Substitutions in an antibody Fv against Escherichia coli YhhH

The starting design is an antibody Fv that sits against the strands and neighbouring loops of its target, the uncharacterized protein YhhH from Escherichia coli. Every structure and outcome here comes from a prediction model, and binding has not been measured.

Target: MSAEFMVICKKILFRNCVIVSLFVFTYNTWAQCNNNIKIMRKYESEGKYTVRNLVKNKAIALELAEIYVKNRYGQDAAEEEKPYEITELTTSWVVEGTIHSDQIAGGVFIIEIGKNDGRILNFGHGK

Starting design: VH: QVQLVQSGAEVKKPGASVKVSCKASGYISIFESFNWMRQAPGQGLEWMGWIKVLRGRKTYADKFQGRVTFTLDTSISTAYMELSRLRSDDTAVYYCARDSGFSWSRDRRFIWGQGTLVTVSS VL: DVVMTQSPLSLPVTLGQPASISCRSSQSLVDRFGYNLLHWYLQKPGQSPQLLIYEASNRASGVPDRFSGSGSGTDFTLKISRVEAEDVGVYYCMQALYLPLTFGQGTKLEIK

This is the structural model for those sequences.
């Protein structure tokens, strides 16, 4: 049996495995699709699971505030308005920038960050 | 609708003090500020300064520095302006205004009280 | 202090005709974010001021669309396309970029 014949036989066996794999692949693709749907539905249900105390102290709140301010108002605003002032409320942190000029009416950022999950409750910048 | 109601008209002698109250009709947010303006009879508007609710931080226009004091009583939603050492040229209508636009409104979009006439005469 | 100069100071207008008020600042009112911190107020007779236009060109809630604002930097304009009787009063521009906050002298609009 020549080496070329063995290669042909291997191709035919691969083709038959591919056909069987196509049936198994089609069934596995359908099962994968159903499994992915089940995973998505599980995440929808579990996406409601509660995160608590993620922002447990002032230091974490200040770091988050800087990230959000840099992203929304740019690096220059985030740096110019330091040091930040922070007030603790019952369910949130309020972080506020500072003004270093007595001639500018322009405000500073203020951001309210939820203690439990770090979500932004209020975010703006005075002009 | 949010309203600001100011205290009634006052007549004062030179050298006295006046304290004008400004009551908000609802809850005042920690994100708000209260501004004070005045308008002499037949004249334009003049900004006197502001007080922020969050920490009670005050900024006074230089002209009034040392004579004016802003305070807040958040338990009754009321801002106060006290002007001391009154002169005849302090005769004006005094307005409070709240900047209710913290959310995405960050631009001194004032909602004004009805005004308080203060007359300074000997 | 930033000086706000309005023109004209007195503006008699025939009912139904357009009106235009100019406001010029001694310094640019463009902030570091590109906003023009210039606002227009109307003080009707016997009333406190009310906001008409914020940030040069945006109408405040409840303001009729016959009011429009334009301009940038140091030169700003308030226009009323067709003046109505209720438009009578004194119009003020105010700058909100520099301390102290300062107002123009006012433009008294009257019906002829």
């Amino acid at each position: 049996m020549s080496a070329e014949f063995m290669v042909i036989c291997k191709k035919i066996l691969f083709r038959n495995c591919v056909i069987v794999s196509l049936f198994v692949f089609t069934y596995n693709t359908w099962a994968q699709c159903n499994n992915n749907i089940k995973i998505m539905r599980k995440y929808e249900s579990e996406g409601k699971y509660t995160v608590r105390n993620l922002v447990k102290n002032k230091a974490i709140a200040l770091e988050l505030a800087e990230i959000y301010v840099k992203n929304r108002y740019g690096q220059d605003a985030a740096e110019e308005e330091k040091p930040y002032e922070i007030t603790e409320l019952t369910t949130s942190w309020v972080v506020e920038g500072t003004i270093h000029s007595d001639q500018i009416a322009g405000g500073v950022f203020i951001i309210e960050i939820g203690k439990n999950d770090g979500r932004i409750l209020n975010f703006g910048h005075g002009k | 609708q949010v309203q600001l109601v100011q205290s009634g008209a006052e007549v004062k002698k030179p050298g006295a003090s006046v304290k004008v109250s400004c009551k908000a009709s609802g809850y005042i947010s920690i994100f708000e500020s209260f501004n004070w303006m005045r308008q002499a009879p037949g004249q334009g508007l003049e900004w006197m300064g502001w007080i922020k609710v969050l920490r009670g931080r005050k900024t006074y226009a230089d002209k009034f520095q040392g004579r004016v004091t802003f305070t807040l009583d958040t338990s009754i939603s009321t801002a106060y302006m006290e002007l001391s050492r009154l002169r005849s040229d302090d005769t004006a209508v005094y307005y409070c205004a709240r900047d209710s636009g913290f959310s995405w409104s960050r631009d001194r979009r004032f909602i004004w009280g009805q005004g308080t006439l203060v007359t300074v005469s000997s | 202090d930033v000086v706000m100069t309005q023109s004209p100071l007195s503006l008699p207008v025939t009912l139904g005709q357009p009106a235009s008020i100019s406001c010029r600042s001694s310094q640019s009112l463009v902030d570091r974010f590109g906003y023009n911190l210039l606002h227009w107020y109307l003080q009707k007779p016997g009333q406190s001021p009310q906001l008409l236009i914020y940030e040069a060109s945006n109408r405040a809630s409840g303001v009729p669309d016959r009011f429009s604002g334009s301009g940038s930097g140091t030169d700003f304009t308030l226009k009323i396309s067709r003046v109505e009787a209720e438009d009578v009063g004194v119009y003020y521009c105010m700058q909100a970029l520099y301390l102290p906050l300062t107002f123009g002298q006012g433009t008294k609009l009257e019906i002829k």

Numbering runs sequentially along each chain. Heavy-chain F31, L54, F102 and W104 lie against the target's strands, while heavy-chain R55 and R57 form salt bridges with target E85. Light-chain R32 pairs with target E80 and E81, and light-chain F33 rests on target Y73 and H125. Light-chain residues 97 to 99 follow the target loop from Q103 to A105. Each mutant is built on the best design so far, called the template, and compared with it.

Changing heavy-chain S to Y at position 103 leaves predicted binding about the same. The serine, in the third heavy-chain loop, only grazes target G124, whereas the tyrosine lies against target N122 and hydrogen bonds to it. Heavy-chain R55 and R106 lose some packing, which may offset the gain. The template keeps serine.

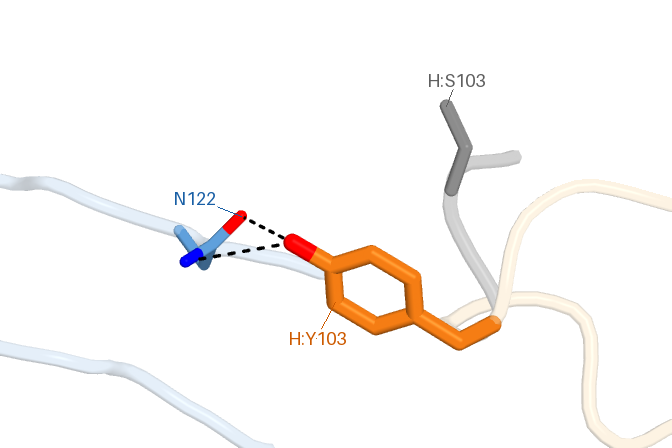
Heavy-chain S (gray) to Y (orange) at position 103 is shown beside target N122 (blue), with the old binder laid onto the new pose. Each close-up shows one of several predicted models, with close polar atoms joined by dashes; the text counts only contacts that most of the models share.

The light-chain substitution of L to R at position 97 is expected to enhance affinity. Both residues make a backbone-to-backbone hydrogen bond with target A105, an interaction that needs no particular side chain. Elsewhere, heavy-chain F102 gains contact with target G124, but the contacts do not explain the preference for arginine. This mutant becomes the template.

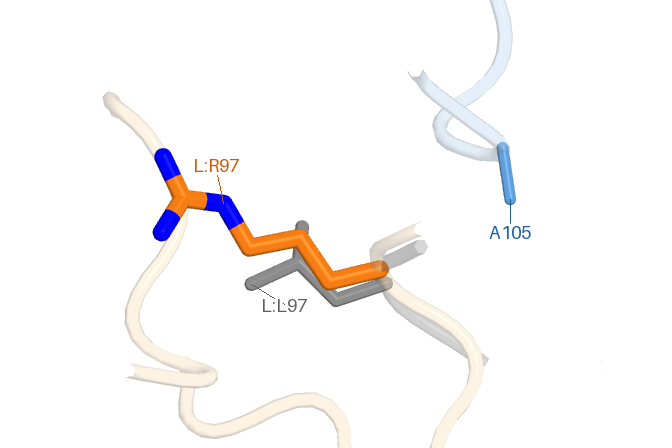
Light-chain L to R at position 97 is shown with target A105.

With light-chain F to Y at position 33, predicted binding is stronger. In the current template the phenylalanine, in the first light-chain loop, touches target A77 and H125. Tyrosine keeps the H125 contact, lies against target Y73 and G107, and hydrogen bonds to the G107 backbone. Its hydroxyl probably helps by giving the ring a polar anchor, even though light-chain R32 loses a hydrogen bond to target H125. The substitution is carried forward.

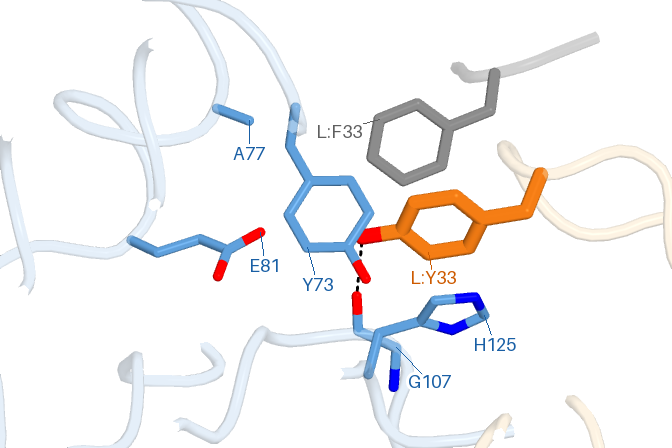
Light-chain F to Y at position 33 appears among target Y73, A77, E81, G107 and H125.

Substituting heavy-chain S to W at position 103 is expected to reduce affinity. The serine is now more engaged than at the start: it touches target H125, pairs with it backbone to backbone, and also bonds to that backbone through its hydroxyl. Tryptophan spreads over target I110 and N122 through H125 but gives up these hydrogen bonds. Broader packing apparently cannot replace them, and the template stands.

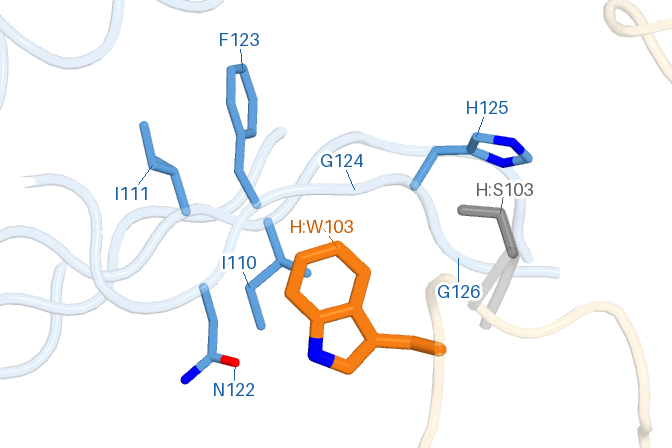
Heavy-chain S to W at position 103 is shown near target I110 and N122 through G126, with the old binder laid onto the new pose.

Predicted binding is much weaker for heavy-chain L to R at position 54. The leucine, in the second heavy-chain loop, rests on target strand residues T87, V94 and E96. Arginine retains these contacts, reaches target I110 and adds a salt bridge with E96, while light-chain Y33 loses its hydrogen bond to target G107. The contacts do not account for so large a drop, though partly burying a charge in place of leucine may be costly. Leucine stays.

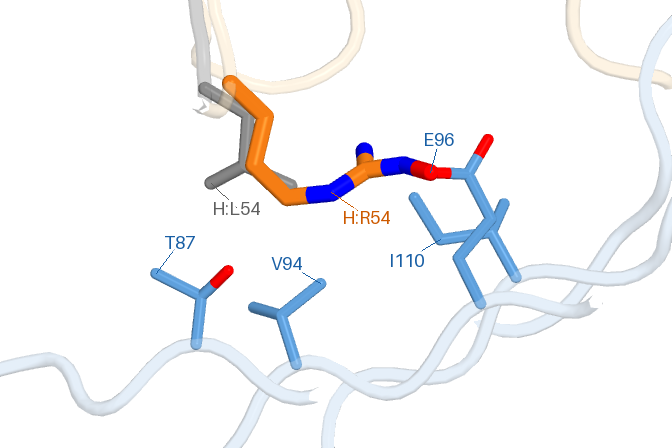
Heavy-chain L to R at position 54 faces target T87, V94, E96 and I110.

The mutant with heavy-chain G to L at position 101 shows little change in predicted binding. Glycine pairs its backbone with that of target K127, whereas leucine only brushes target I110 and H125 through K127. Heavy-chain S103 also loses its bonds to target H125, but new hydrogen bonds from heavy-chain S33 to target K127 and heavy-chain R106 to target H125 may compensate. The substitution is not kept.

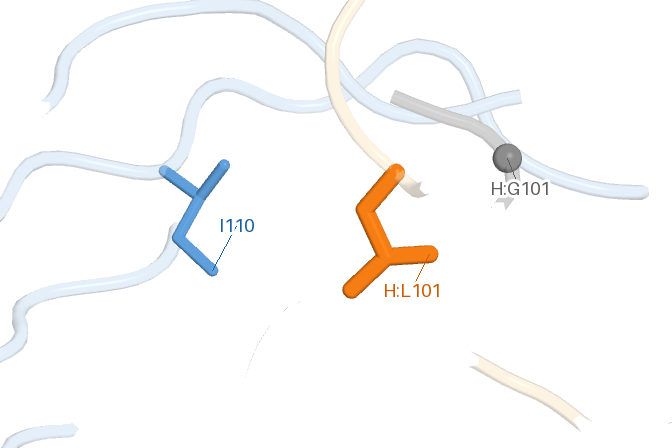
Heavy-chain G to L at position 101 is drawn with target I110.

For heavy-chain S to L at position 103, predicted binding is weaker. The serine's hydrogen bonds and packing with target H125 give way to a glancing contact with target N122, and light-chain Y33 loses its bond to target G107. A nonpolar side chain seems a poor exchange for a hydroxyl that engages the strand's backbone. The template is unchanged.

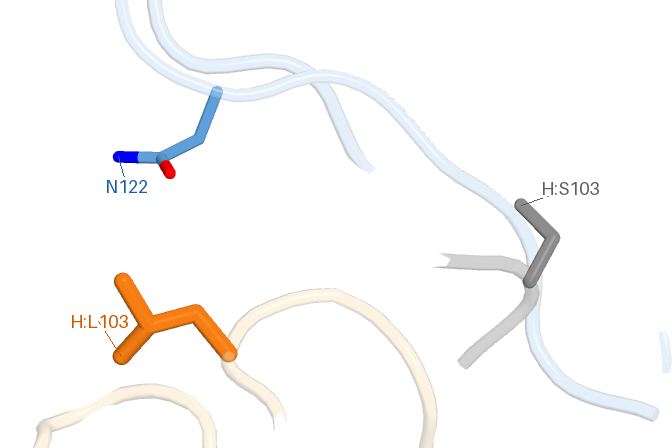
Heavy-chain S to L at position 103 is shown by target N122, with the old binder laid onto the new pose.

Light-chain Y to M at position 98 is expected to have little effect on affinity. Tyrosine rests against target I104, and the flexible methionine touches both I104 and Q103. An aromatic ring therefore appears unnecessary against this target loop, but the added contact brings no clear advantage, so tyrosine remains.

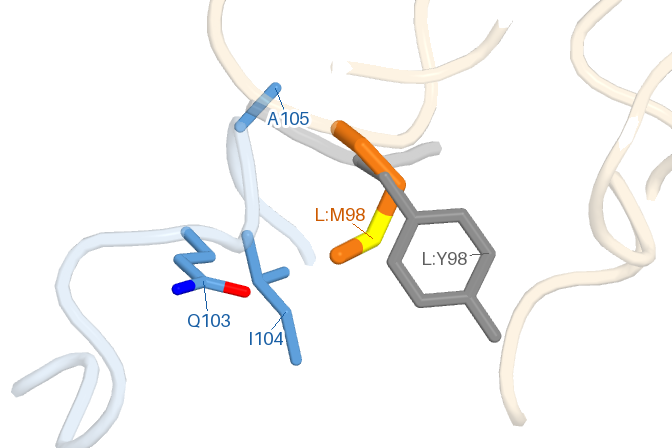
Light-chain Y to M at position 98 lies alongside target Q103, I104 and A105.

Reversing a charge, with heavy-chain R to E at position 109, is expected to reduce affinity. The arginine, in the third heavy-chain loop, hydrogen bonds to the backbone of target K127. Glutamate cannot donate such a bond and finds no stable target contact. The Fv also shifts, and heavy-chain L54 comes away from target T87 and E96, suggesting that arginine helps set the pose. The template retains it.

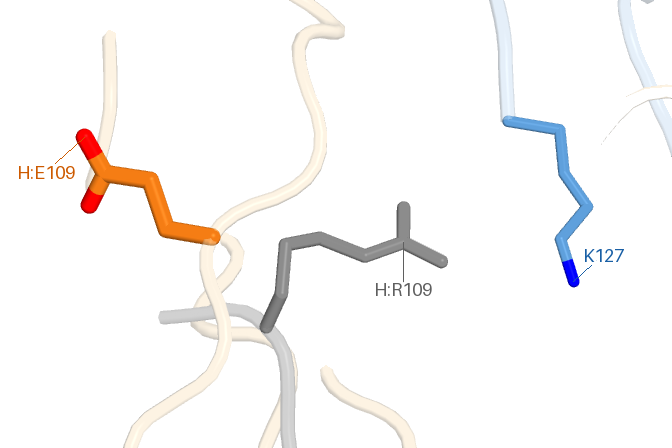
Heavy-chain R to E at position 109 is shown with target K127.

Predicted binding holds steady with heavy-chain R to K at position 57. Either residue forms a salt bridge from the second heavy-chain loop to target E85, as their shared positive charge allows. Nearby contacts rearrange without evident net benefit, and the template keeps arginine.

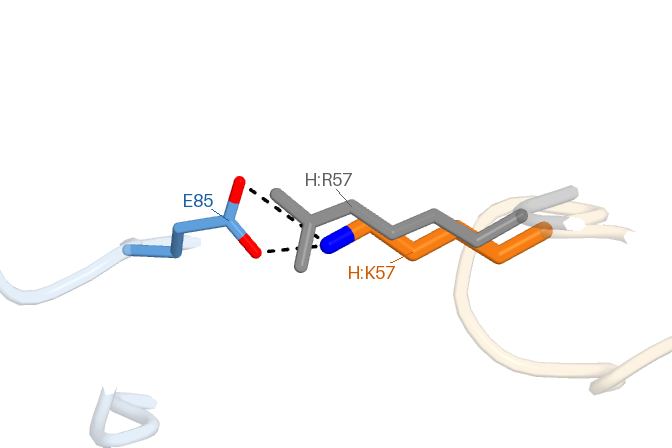
Heavy-chain R to K at position 57 appears with target E85.

The heavy-chain substitution of S to N at position 103 gives weaker predicted binding. Asparagine preserves the packing and backbone pairing with target H125, and forms side-chain hydrogen bonds with target Y73 and H125. Like tryptophan and leucine, however, it lacks the serine's side-chain bond to the H125 backbone. That bond may be what matters, which would also fit the neutral result for tyrosine, tested before the bond appeared. Serine stays.

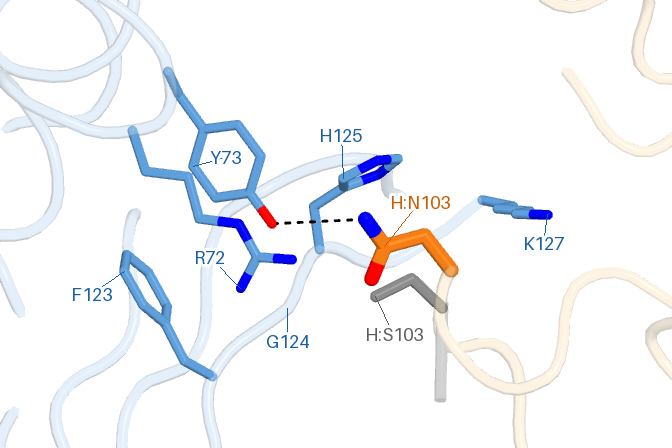
Heavy-chain S to N at position 103 is drawn among target R72, Y73, F123, G124, H125 and K127.

Changing light-chain R to K at position 32 is expected to enhance affinity. Arginine forms salt bridges with target E80 and E81, lies against the helical E81, and bonds to the backbone of target G107. Lysine keeps just the E81 salt bridge and the G107 bond. Its compact charged group may fit between them more comfortably, although the contacts alone do not explain the gain. This mutant becomes the template.

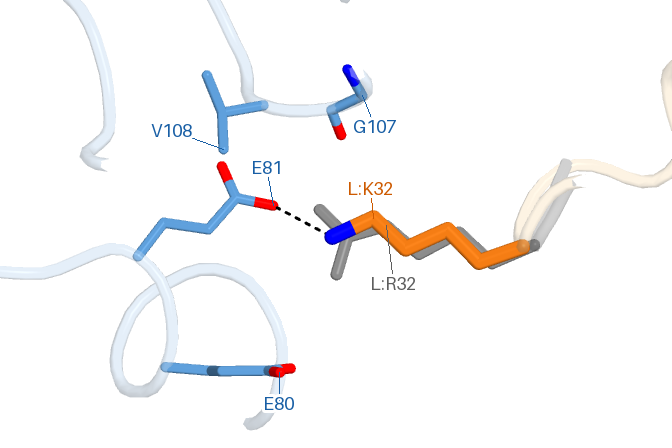
Light-chain R to K at position 32 is shown with target E80, E81, G107 and V108.

On this template, heavy-chain R to K at position 57 again leaves predicted binding essentially unchanged. This time lysine loses the arginine's salt bridge with target E85 and has no lasting target contact, while heavy-chain R55 settles against E85. The bridge thus seems dispensable. The substitution is not adopted.

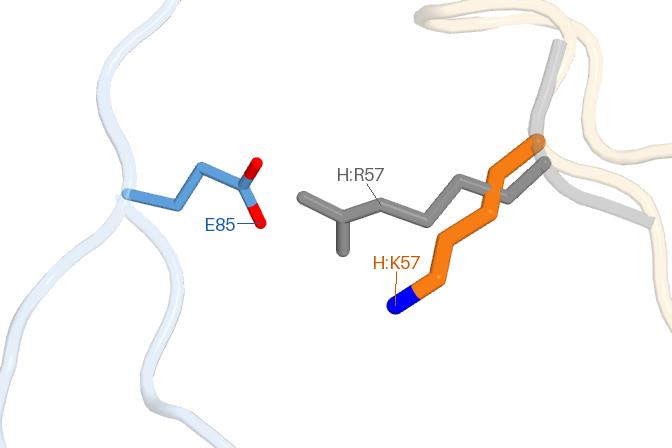
Heavy-chain R to K at position 57 is drawn near target E85.

No appreciable change in affinity is expected from heavy-chain G to R at position 56. Neither residue makes a persistent target contact from this part of the second heavy-chain loop. Neighbouring heavy-chain R57 gains a salt bridge with target E96, to no apparent benefit, and glycine remains.

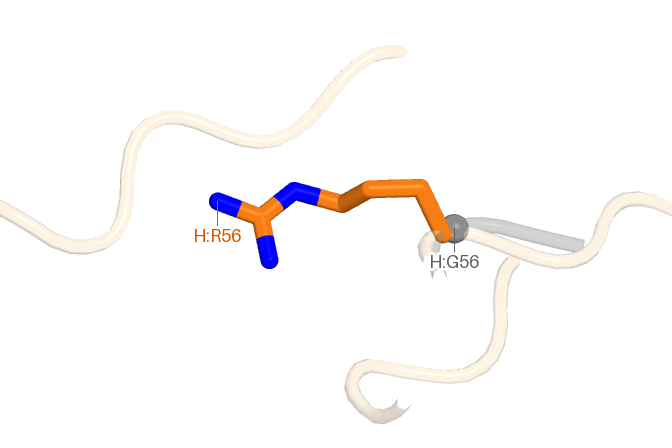
Heavy-chain G to R at position 56 is shown with no target residue close enough to draw.

The best design overall carries three light-chain substitutions: L to R at position 97, F to Y at position 33 and R to K at position 32. Its predicted binding is much stronger than that of the starting design, and its interface is modelled with confidence.

Final design: VH: QVQLVQSGAEVKKPGASVKVSCKASGYISIFESFNWMRQAPGQGLEWMGWIKVLRGRKTYADKFQGRVTFTLDTSISTAYMELSRLRSDDTAVYYCARDSGFSWSRDRRFIWGQGTLVTVSS VL: DVVMTQSPLSLPVTLGQPASISCRSSQSLVDKYGYNLLHWYLQKPGQSPQLLIYEASNRASGVPDRFSGSGSGTDFTLKISRVEAEDVGVYYCMQARYLPLTFGQGTKLEIK

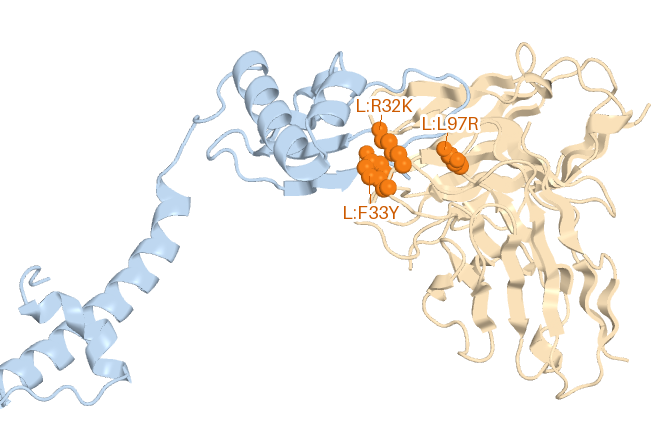
The whole final complex shows the target in pale blue and the binder in pale orange, with side chains that differ from the start as orange spheres.

The predictions favor a binder that hydrogen bonds to the target's backbone at Q103, A105, G107, H125 and K127, with aromatic heavy-chain F31, F102 and W104 covering the strand surface around target I110. On the light chain they favor lysine at 32 beside target E81, tyrosine at 33 reaching target G107, and arginine at 97, while either tyrosine or methionine serves at 98. On the heavy chain they favor a small, hydroxyl-bearing serine at 103 against target H125, nonpolar leucine at 54 over target T87 and E96, and arginine over glutamate at 109. The substitutions tried at heavy-chain 56, 57 and 101 make little predicted difference. The models argue against tryptophan, leucine or asparagine at heavy-chain 103, charge reversal at heavy-chain 109 and, above all, arginine at heavy-chain 54, despite the salt bridge it adds.